Scientist: The target is a DUF6378 domain-containing protein: MKATEALINAIDIMQDRGKVYGHPSINQGRIAARLSCLLDYPITDCQAALAMVEVKLARITESPSHTDSYIDAIAYLAIAVQLQTEEDELYV

The starting design is a 76-residue minibinder: SRKLSKEEMVEIMQESKDQLSSLLEKFIEEAKEDEDDDDDDDDDDINELVIIIAAALLRATKYLYGSIIENIEANN

In silico complex, binder last:
């Protein structure tokens, strides 16, 4: 699989799951609430998605040829961007 | 924080920013190389989409991680 196809597959998976469940955006909010309690520090949903990006980047350092980690990192990055964009639109 | 210095936190976030940027730049470069192939128009459309999305993610990466680094340096 080409690296460019990996990006498209990540975006397709996100769009398909978001259409059916809205799961990535809702799930990040739930994760952020849990992390905030665990850490006794306010974590946003965007930060929760970026935390997953960091997990995948650490996995890439260990296994640089493992395509799934790259797909996952990009998918979580796109989720974080979406969540940041929605927050900027809700400044009122 | 007591556990990590500001310099250490900036280094880690800069590394994450560089890893993501390098990956997205490789996606863009690979898509541009395939775009020069005239044998398959469907691949050209997919490659154009990849370039647009990866470029947008690259700009967002620089913004998000740049903001994190600025906040660390400002000691907020």
């Amino acid at each position: 699989m080409k690296a460019t196809e990996a990006l498209i597959n990540a975006i397709d998976i996100m769009q398909d799951r978001g259409k059916v469940y809205g799961h990535p955006s809702i799930n990040q909010g739930r994760i952020a609430a849990r992390l905030s309690c665990l850490l006794d520090y306010p974590i946003t949903d965007c930060q929760a998605a970026l935390a997953m990006v960091e997990v995948k980047l650490a996995r890439i350092t260990e296994s640089p040829s493992h395509t799934d980690s790259y797909i996952d990192a990009i998918a979580y990055l796109a989720i974080a961007v979406q969540l940041q964009t929605e927050e900027d639109e809700l400044y009122v | 924080s007591r556990k990590l210095s500001k310099e250490e936190m900036v280094e880690i976030m800069q590394e994450s920013k560089d890893q993501l940027s390098s990956l997205l730049e490789k996606f863009i470069e690979e898509a541009k190389e395939d775009e020069d192939d005239d044998d398959d128009d469907d691949d050209d459309d997919i490659n154009e989409l990849v370039i647009i999305i990866a470029a947008a993610l690259l700009r967002a990466t620089k913004y998000l991680y740049g903001s994190i680094i600025e906040n660390i340096e400002a000691n907020n």

How does it sit?

Colleague: Two helices lie against the target. On the first, Leu20, Leu23, Leu24 and Phe27 make hydrophobic contacts, while Ser16 and Gln19 hydrogen-bond to target Glu54 and Thr61. The second runs from Val50, near the target's N-terminus, to Leu64 and Tyr65. All structures and effects on binding here are computed, not measured.

Scientist: Does Ile53Val in the binder weaken or strengthen binding?

Colleague: Neither; predicted binding is steady. The smaller valine still reaches target Leu7. The parent sequence, our best so far, stays.

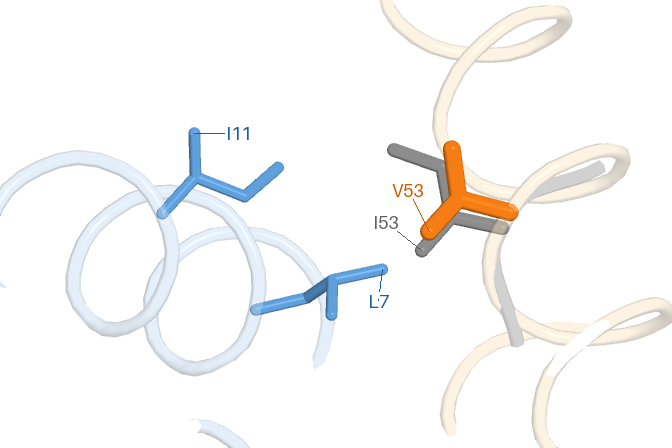
Ile53Val near target Leu7 and Ile11, with the old side chain gray, the new one orange and target residues blue. The close-ups each come from a single predicted structure, whose polar contacts are dashed; the text follows the consensus of the predictions, so the two can differ.

Scientist: What would you expect from Asp41Ser/Ile53Val/Leu64Phe?

Colleague: Expect stronger binding; this becomes the parent sequence. Leu64 rested against target Gln84, whereas phenylalanine also reaches Cys46, Leu50, Leu77, Ala80 and Val81. Neither Ser41 nor Val53 makes steady contact here, so filling that largely hydrophobic pocket is the likeliest cause, though it isn't isolated.

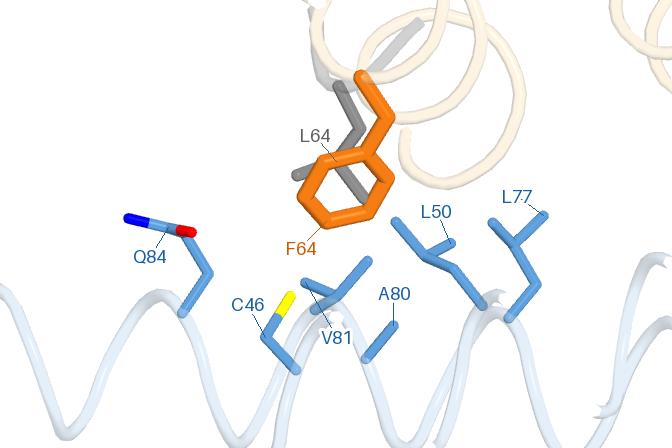
Leu64Phe among target Cys46, Leu50, Leu77, Ala80, Val81 and Gln84.

Scientist: What's your verdict on Leu20Glu/Phe27Arg?

Colleague: Very unfavourable; predicted binding drops sharply, with no reliable placement of the binder. Leu20 lay against target Val53 and Leu57, and Phe27 against Ala3, Ala6 and Leu7. Burying charges in these greasy patches is probably costly.

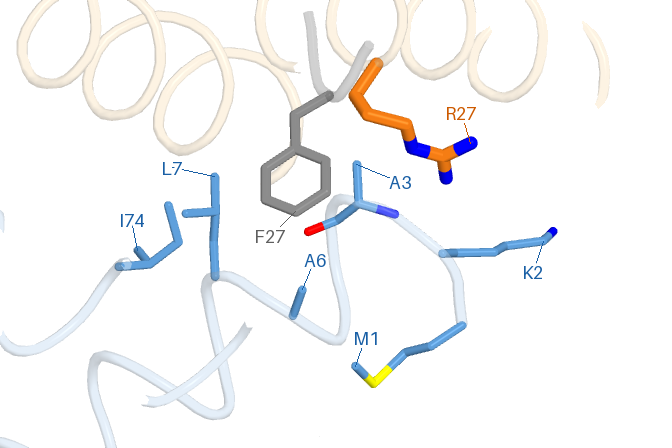
Phe27Arg, overlaid on the parent's pose, near target Ala3, Ala6 and Leu7.

Scientist: Would switching to Ala54Phe/Tyr65Glu improve our binder?

Colleague: No, it's a large predicted setback, and the binding mode becomes uncertain. Ala54 only grazed target Leu7, and a ring may not fit there. Tyr65 hydrogen-bonded to target Glu54, which another glutamate could repel.

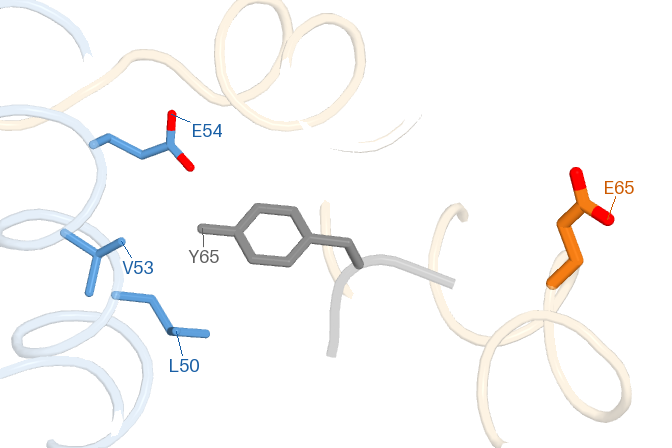
Tyr65Glu, overlaid on the parent's pose, near target Leu50, Val53 and Glu54.

Scientist: Does Phe64Trp weaken or strengthen binding?

Colleague: It weakens it in the model. Tryptophan touches the same target residues as phenylalanine, so the contacts don't explain the loss. Perhaps the larger ring fits less comfortably.

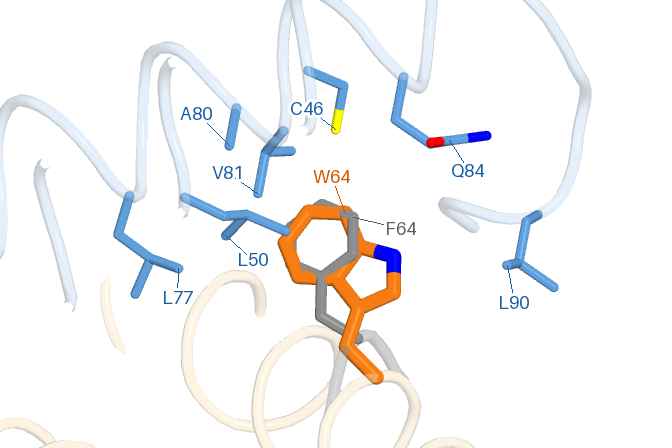
Phe64Trp among target Cys46, Leu50, Leu77, Ala80, Val81 and Gln84.

Scientist: What would you expect from Leu23Phe?

Colleague: Expect weaker binding. Both side chains meet target Tyr70 and Ile74, so the ring gains no new partner. Leucine's shape may simply suit that surface better.

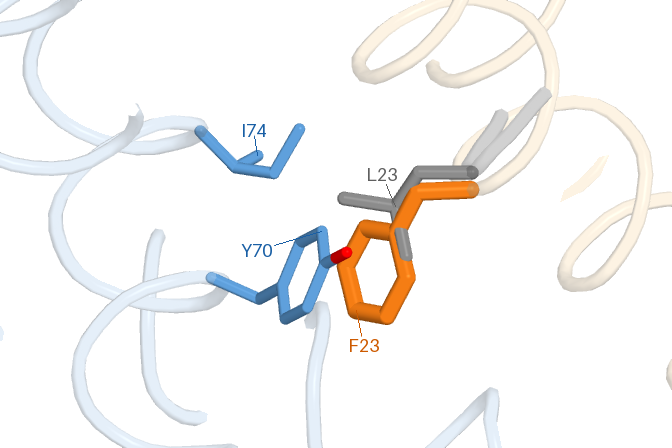
Leu23Phe beside target Tyr70 and Ile74.

Scientist: How do you judge Ser16Tyr/Phe27Val/Phe64Arg?

Colleague: Strongly unfavourable in the prediction, with no dependable docking. The mutant replaces the serine bonded to target Glu54, shrinks the side chain against target Ala3 and Leu7, and puts a charge where Phe64 filled its pocket. Any of these could contribute.

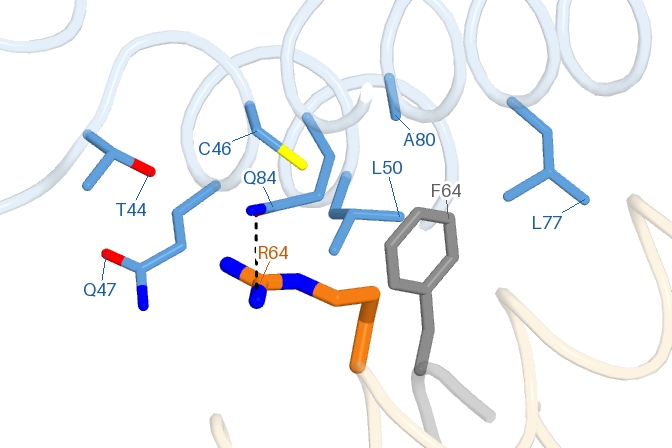
Phe64Arg near target Cys46, Leu50, Leu77 and Gln84.

Scientist: Would Asp34Glu/Leu49Trp be an improvement?

Colleague: Yes, a predicted improvement, and the new parent sequence. Leu49 had no steady contact, but tryptophan reaches target Leu7 and Ile11, and binder Val53 regains its contact with Leu7. Asp34 only brushed target Lys2, and Glu34 holds nothing steadily here. The added hydrophobic cover probably helps, although the changes come together.

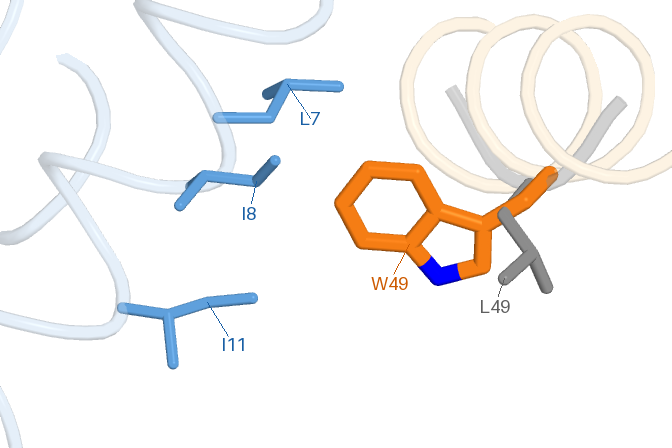
Leu49Trp beside target Leu7, Ile8 and Ile11.

Scientist: Does Gln19Leu/Glu30Gln/Tyr65Ala strengthen or weaken binding?

Colleague: It weakens predicted binding greatly, leaving no trustworthy pose. Leucine can't keep Gln19's hydrogen bond to target Thr61, and alanine can't replace Tyr65's packing and bond with target Glu54. Glu30 only skimmed the target's N-terminus. This mutant alone can't apportion the loss.

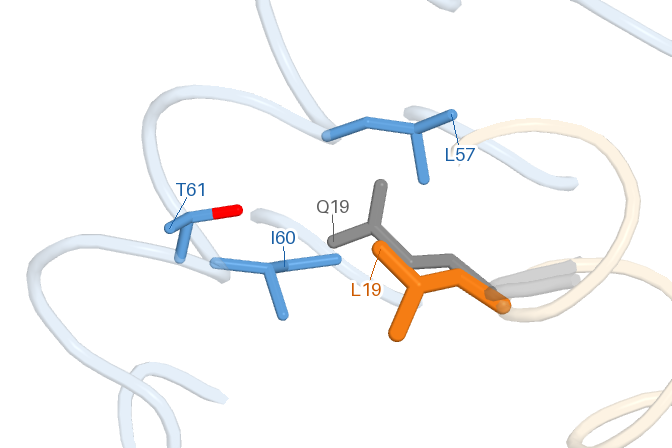
Gln19Leu near target Leu57, Ile60 and Thr61.

Scientist: What should we expect from Phe27Ile?

Colleague: Stronger binding is expected, so it joins the parent sequence. Phenylalanine touched target Ala3, Ala6 and Ile74; isoleucine meets Ala3, Thr4 and Leu7. Binder Lys26 now rests on target Ala3, and Glu30 on Lys2 and Ala3. The smaller hydrophobic side chain seems to let this helix settle against the target's N-terminus.

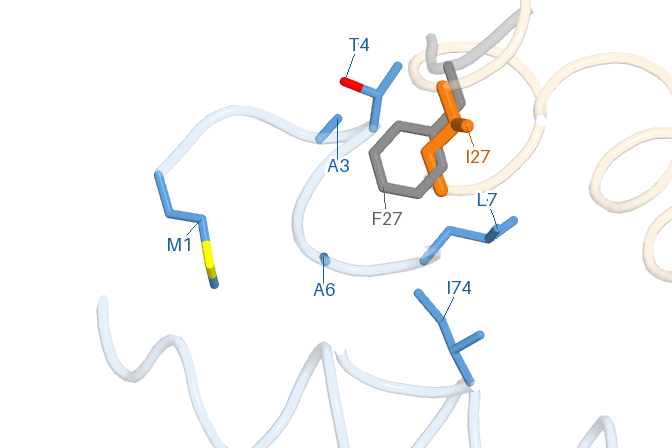
Phe27Ile near target Ala3, Thr4, Ala6, Leu7 and Ile74.

Scientist: What's your verdict on Gln19Leu alone?

Colleague: Neutral; predicted binding is flat, so Gln19 stays. Leucine keeps the packing against target Leu57 but loses the bond to Thr61. That bond appears dispensable, which points to the other changes in Gln19Leu/Glu30Gln/Tyr65Ala.

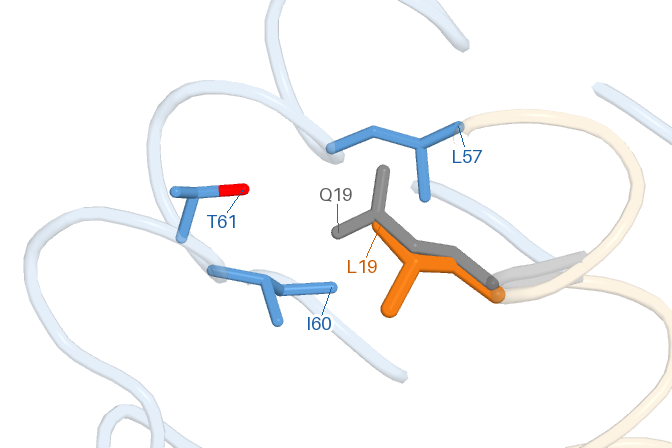
Gln19Leu beside target Leu57, Ile60 and Thr61.

Scientist: Would Lys26Arg/Glu30Gln/Ala31Glu improve on the parent sequence?

Colleague: No, it's a predicted setback. Glu30 hydrogen-bonded to target Thr4's side chain and the backbone of Ala3 and Thr4; glutamine keeps only the Ala3 bond. A carboxylate suits the exposed backbone amides at a helix's start, which may explain the loss. Arg26 also loosens from target Ala3, and Glu31's new bond to Thr4 doesn't compensate.

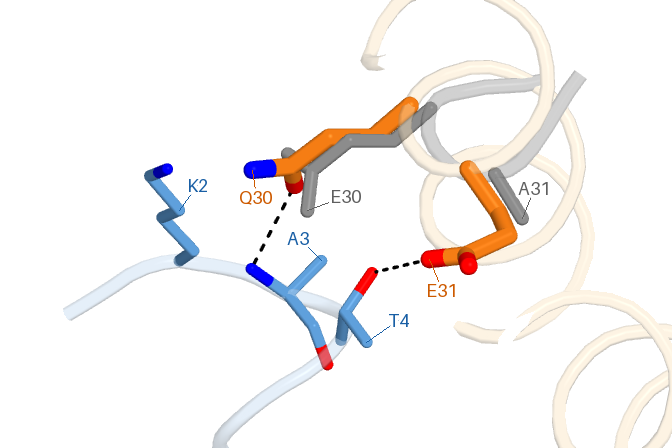
Glu30Gln and Ala31Glu near target Lys2, Ala3 and Thr4.

Scientist: Does Ile27Phe/Asp45Glu weaken or strengthen binding?

Colleague: It weakens it, by the prediction. The ring regains target Ala6 and Ile74, but Lys26 and Glu30 lose packing at the target's N-terminus. Position 45 has no steady contact either way, so this probably just undoes isoleucine's benefit.

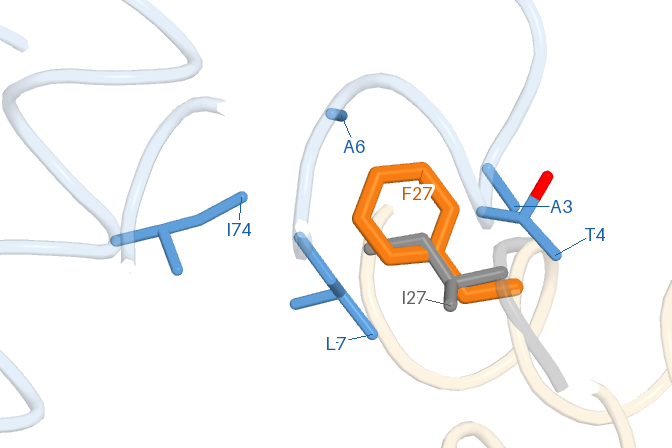
Ile27Phe near target Ala3, Thr4, Ala6, Leu7 and Ile74.

Scientist: What would you expect from Glu30Asn/Asp38Ala?

Colleague: Likely weaker binding. The shorter, neutral asparagine touches target Ala3 but makes none of glutamate's hydrogen bonds, and Lys26 slips off Ala3. Position 38, in a loop, has no steady contact, so losing Glu30 is the more plausible cause.

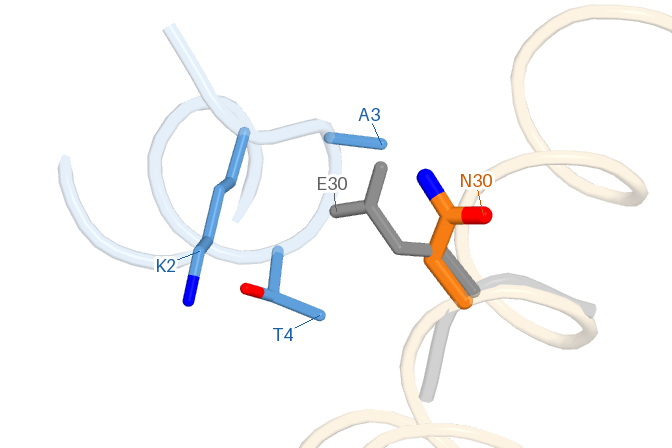
Glu30Asn near target Lys2, Ala3 and Thr4.

Scientist: Your verdict on Ala31Val/Ala54Leu/Tyr65Met?

Colleague: Very unfavourable; computed binding falls far, and the arrangement is unresolved. The alanines lay just within reach of target Thr4 and Leu7, so larger residues might crowd the interface. Methionine also can't reproduce tyrosine's hydrogen bond to target Glu54.

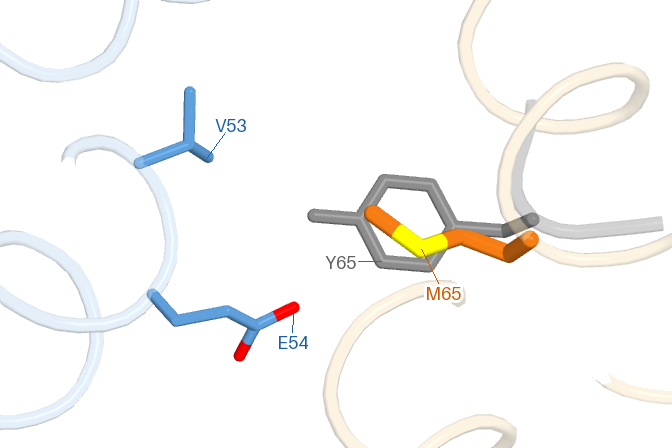
Tyr65Met near target Val53 and Glu54.

Scientist: Would moving to Leu23Ile/Ala54Thr/Leu57Phe help?

Colleague: No, the model has it binding less well. Phe57 adds target Leu7 and Val81 to leucine's Leu77 and Ala78, while Ile23 and Thr54 keep their predecessors' contacts. But binder Leu20 loses target Val53, and Lys26 and Glu30 lose some packing. Extra bulk may shift the helices.

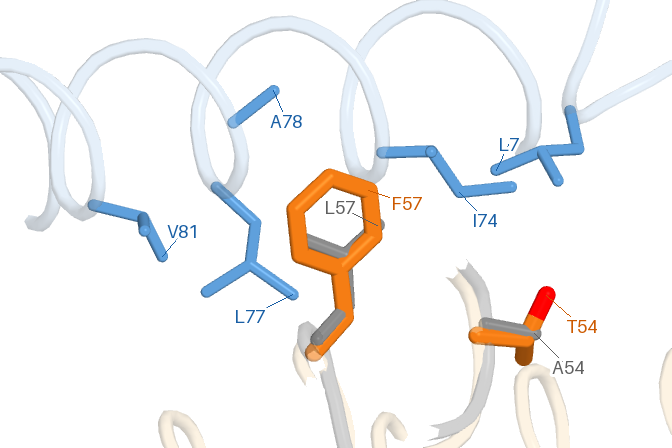
Leu57Phe and Ala54Thr near target Leu7, Leu77, Ala78 and Val81.

Scientist: Does Leu23Ile/Ile27Phe strengthen or weaken binding?

Colleague: Predicted binding weakens. Ile23 still meets target Tyr70 and Ile74. With Phe27 back, Lys26 again loses target Ala3, and Glu30 loses Lys2 and its bond to Thr4's backbone. The ring could account for that, leaving Ile23's own effect unclear.

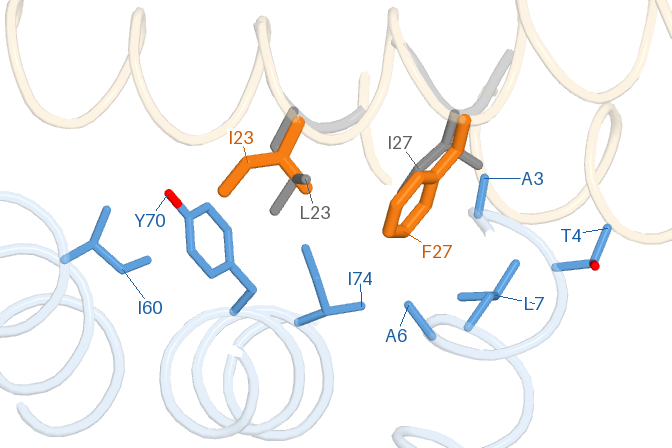
Ile27Phe and Leu23Ile near target Ala3, Leu7, Tyr70 and Ile74.

Scientist: What would you expect from Tyr65Trp?

Colleague: Expect roughly unchanged binding, so Tyr65 stays. Tryptophan also hydrogen-bonds to target Glu54, and packs against Leu50, Val53 and Leu77 with no clear gain. An aromatic hydrogen-bond donor may be what counts.

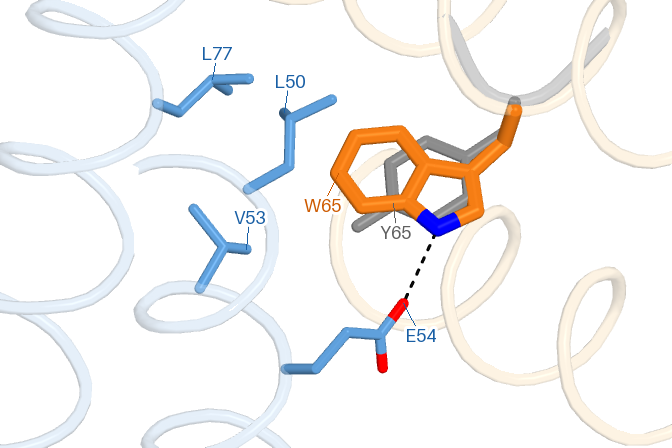
Tyr65Trp beside target Leu50, Val53, Glu54 and Leu77.

Scientist: Which design comes out best overall?

Colleague: The one carrying Phe27Ile/Asp34Glu/Asp41Ser/Leu49Trp/Ile53Val/Leu64Phe. It is predicted to bind far better than the start, with a confidently modelled interface in which Glu34 forms a salt bridge with target Lys2.

Its sequence is: SRKLSKEEMVEIMQESKDQLSSLLEKIIEEAKEEEDDDDDSDDDDINEWVIIVAAALLRATKYFYGSIIENIEANN

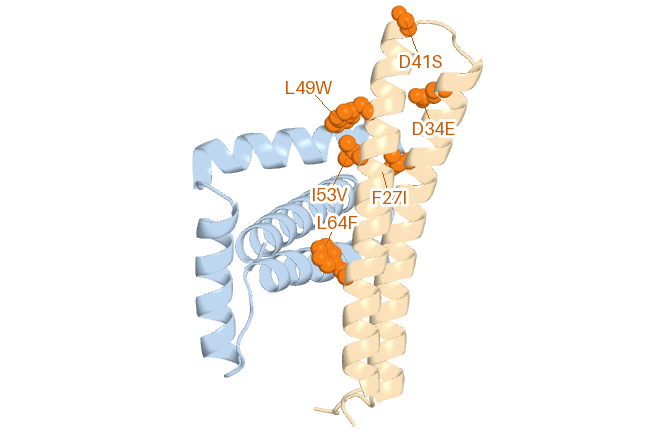
The final complex, with the target pale blue, the binder pale orange and side chains that differ from the start as orange spheres.

Scientist: So what does this target want from a binder?

Colleague: The predictions favour well-fitted hydrophobic side chains with a few polar anchors. That means phenylalanine at binder position 64, in the pocket around target Leu50, Leu77 and Val81, and leucines at 20, 23 and 57 along the middle of the interface. On the target's first helix, they favour isoleucine at 27, probably tryptophan at 49, and glutamate at 30 to bond with the backbone of Ala3 and Thr4. Position 65 accepts tyrosine or tryptophan bonded to target Glu54, while 19 and 53 tolerate some variation.

They disfavour extra bulk, namely tryptophan at 64 and phenylalanine at 23 or 27. Charges at 20, 27 or 64, larger residues at 54 and a non-aromatic residue at 65 also look risky, though those appear only alongside other changes.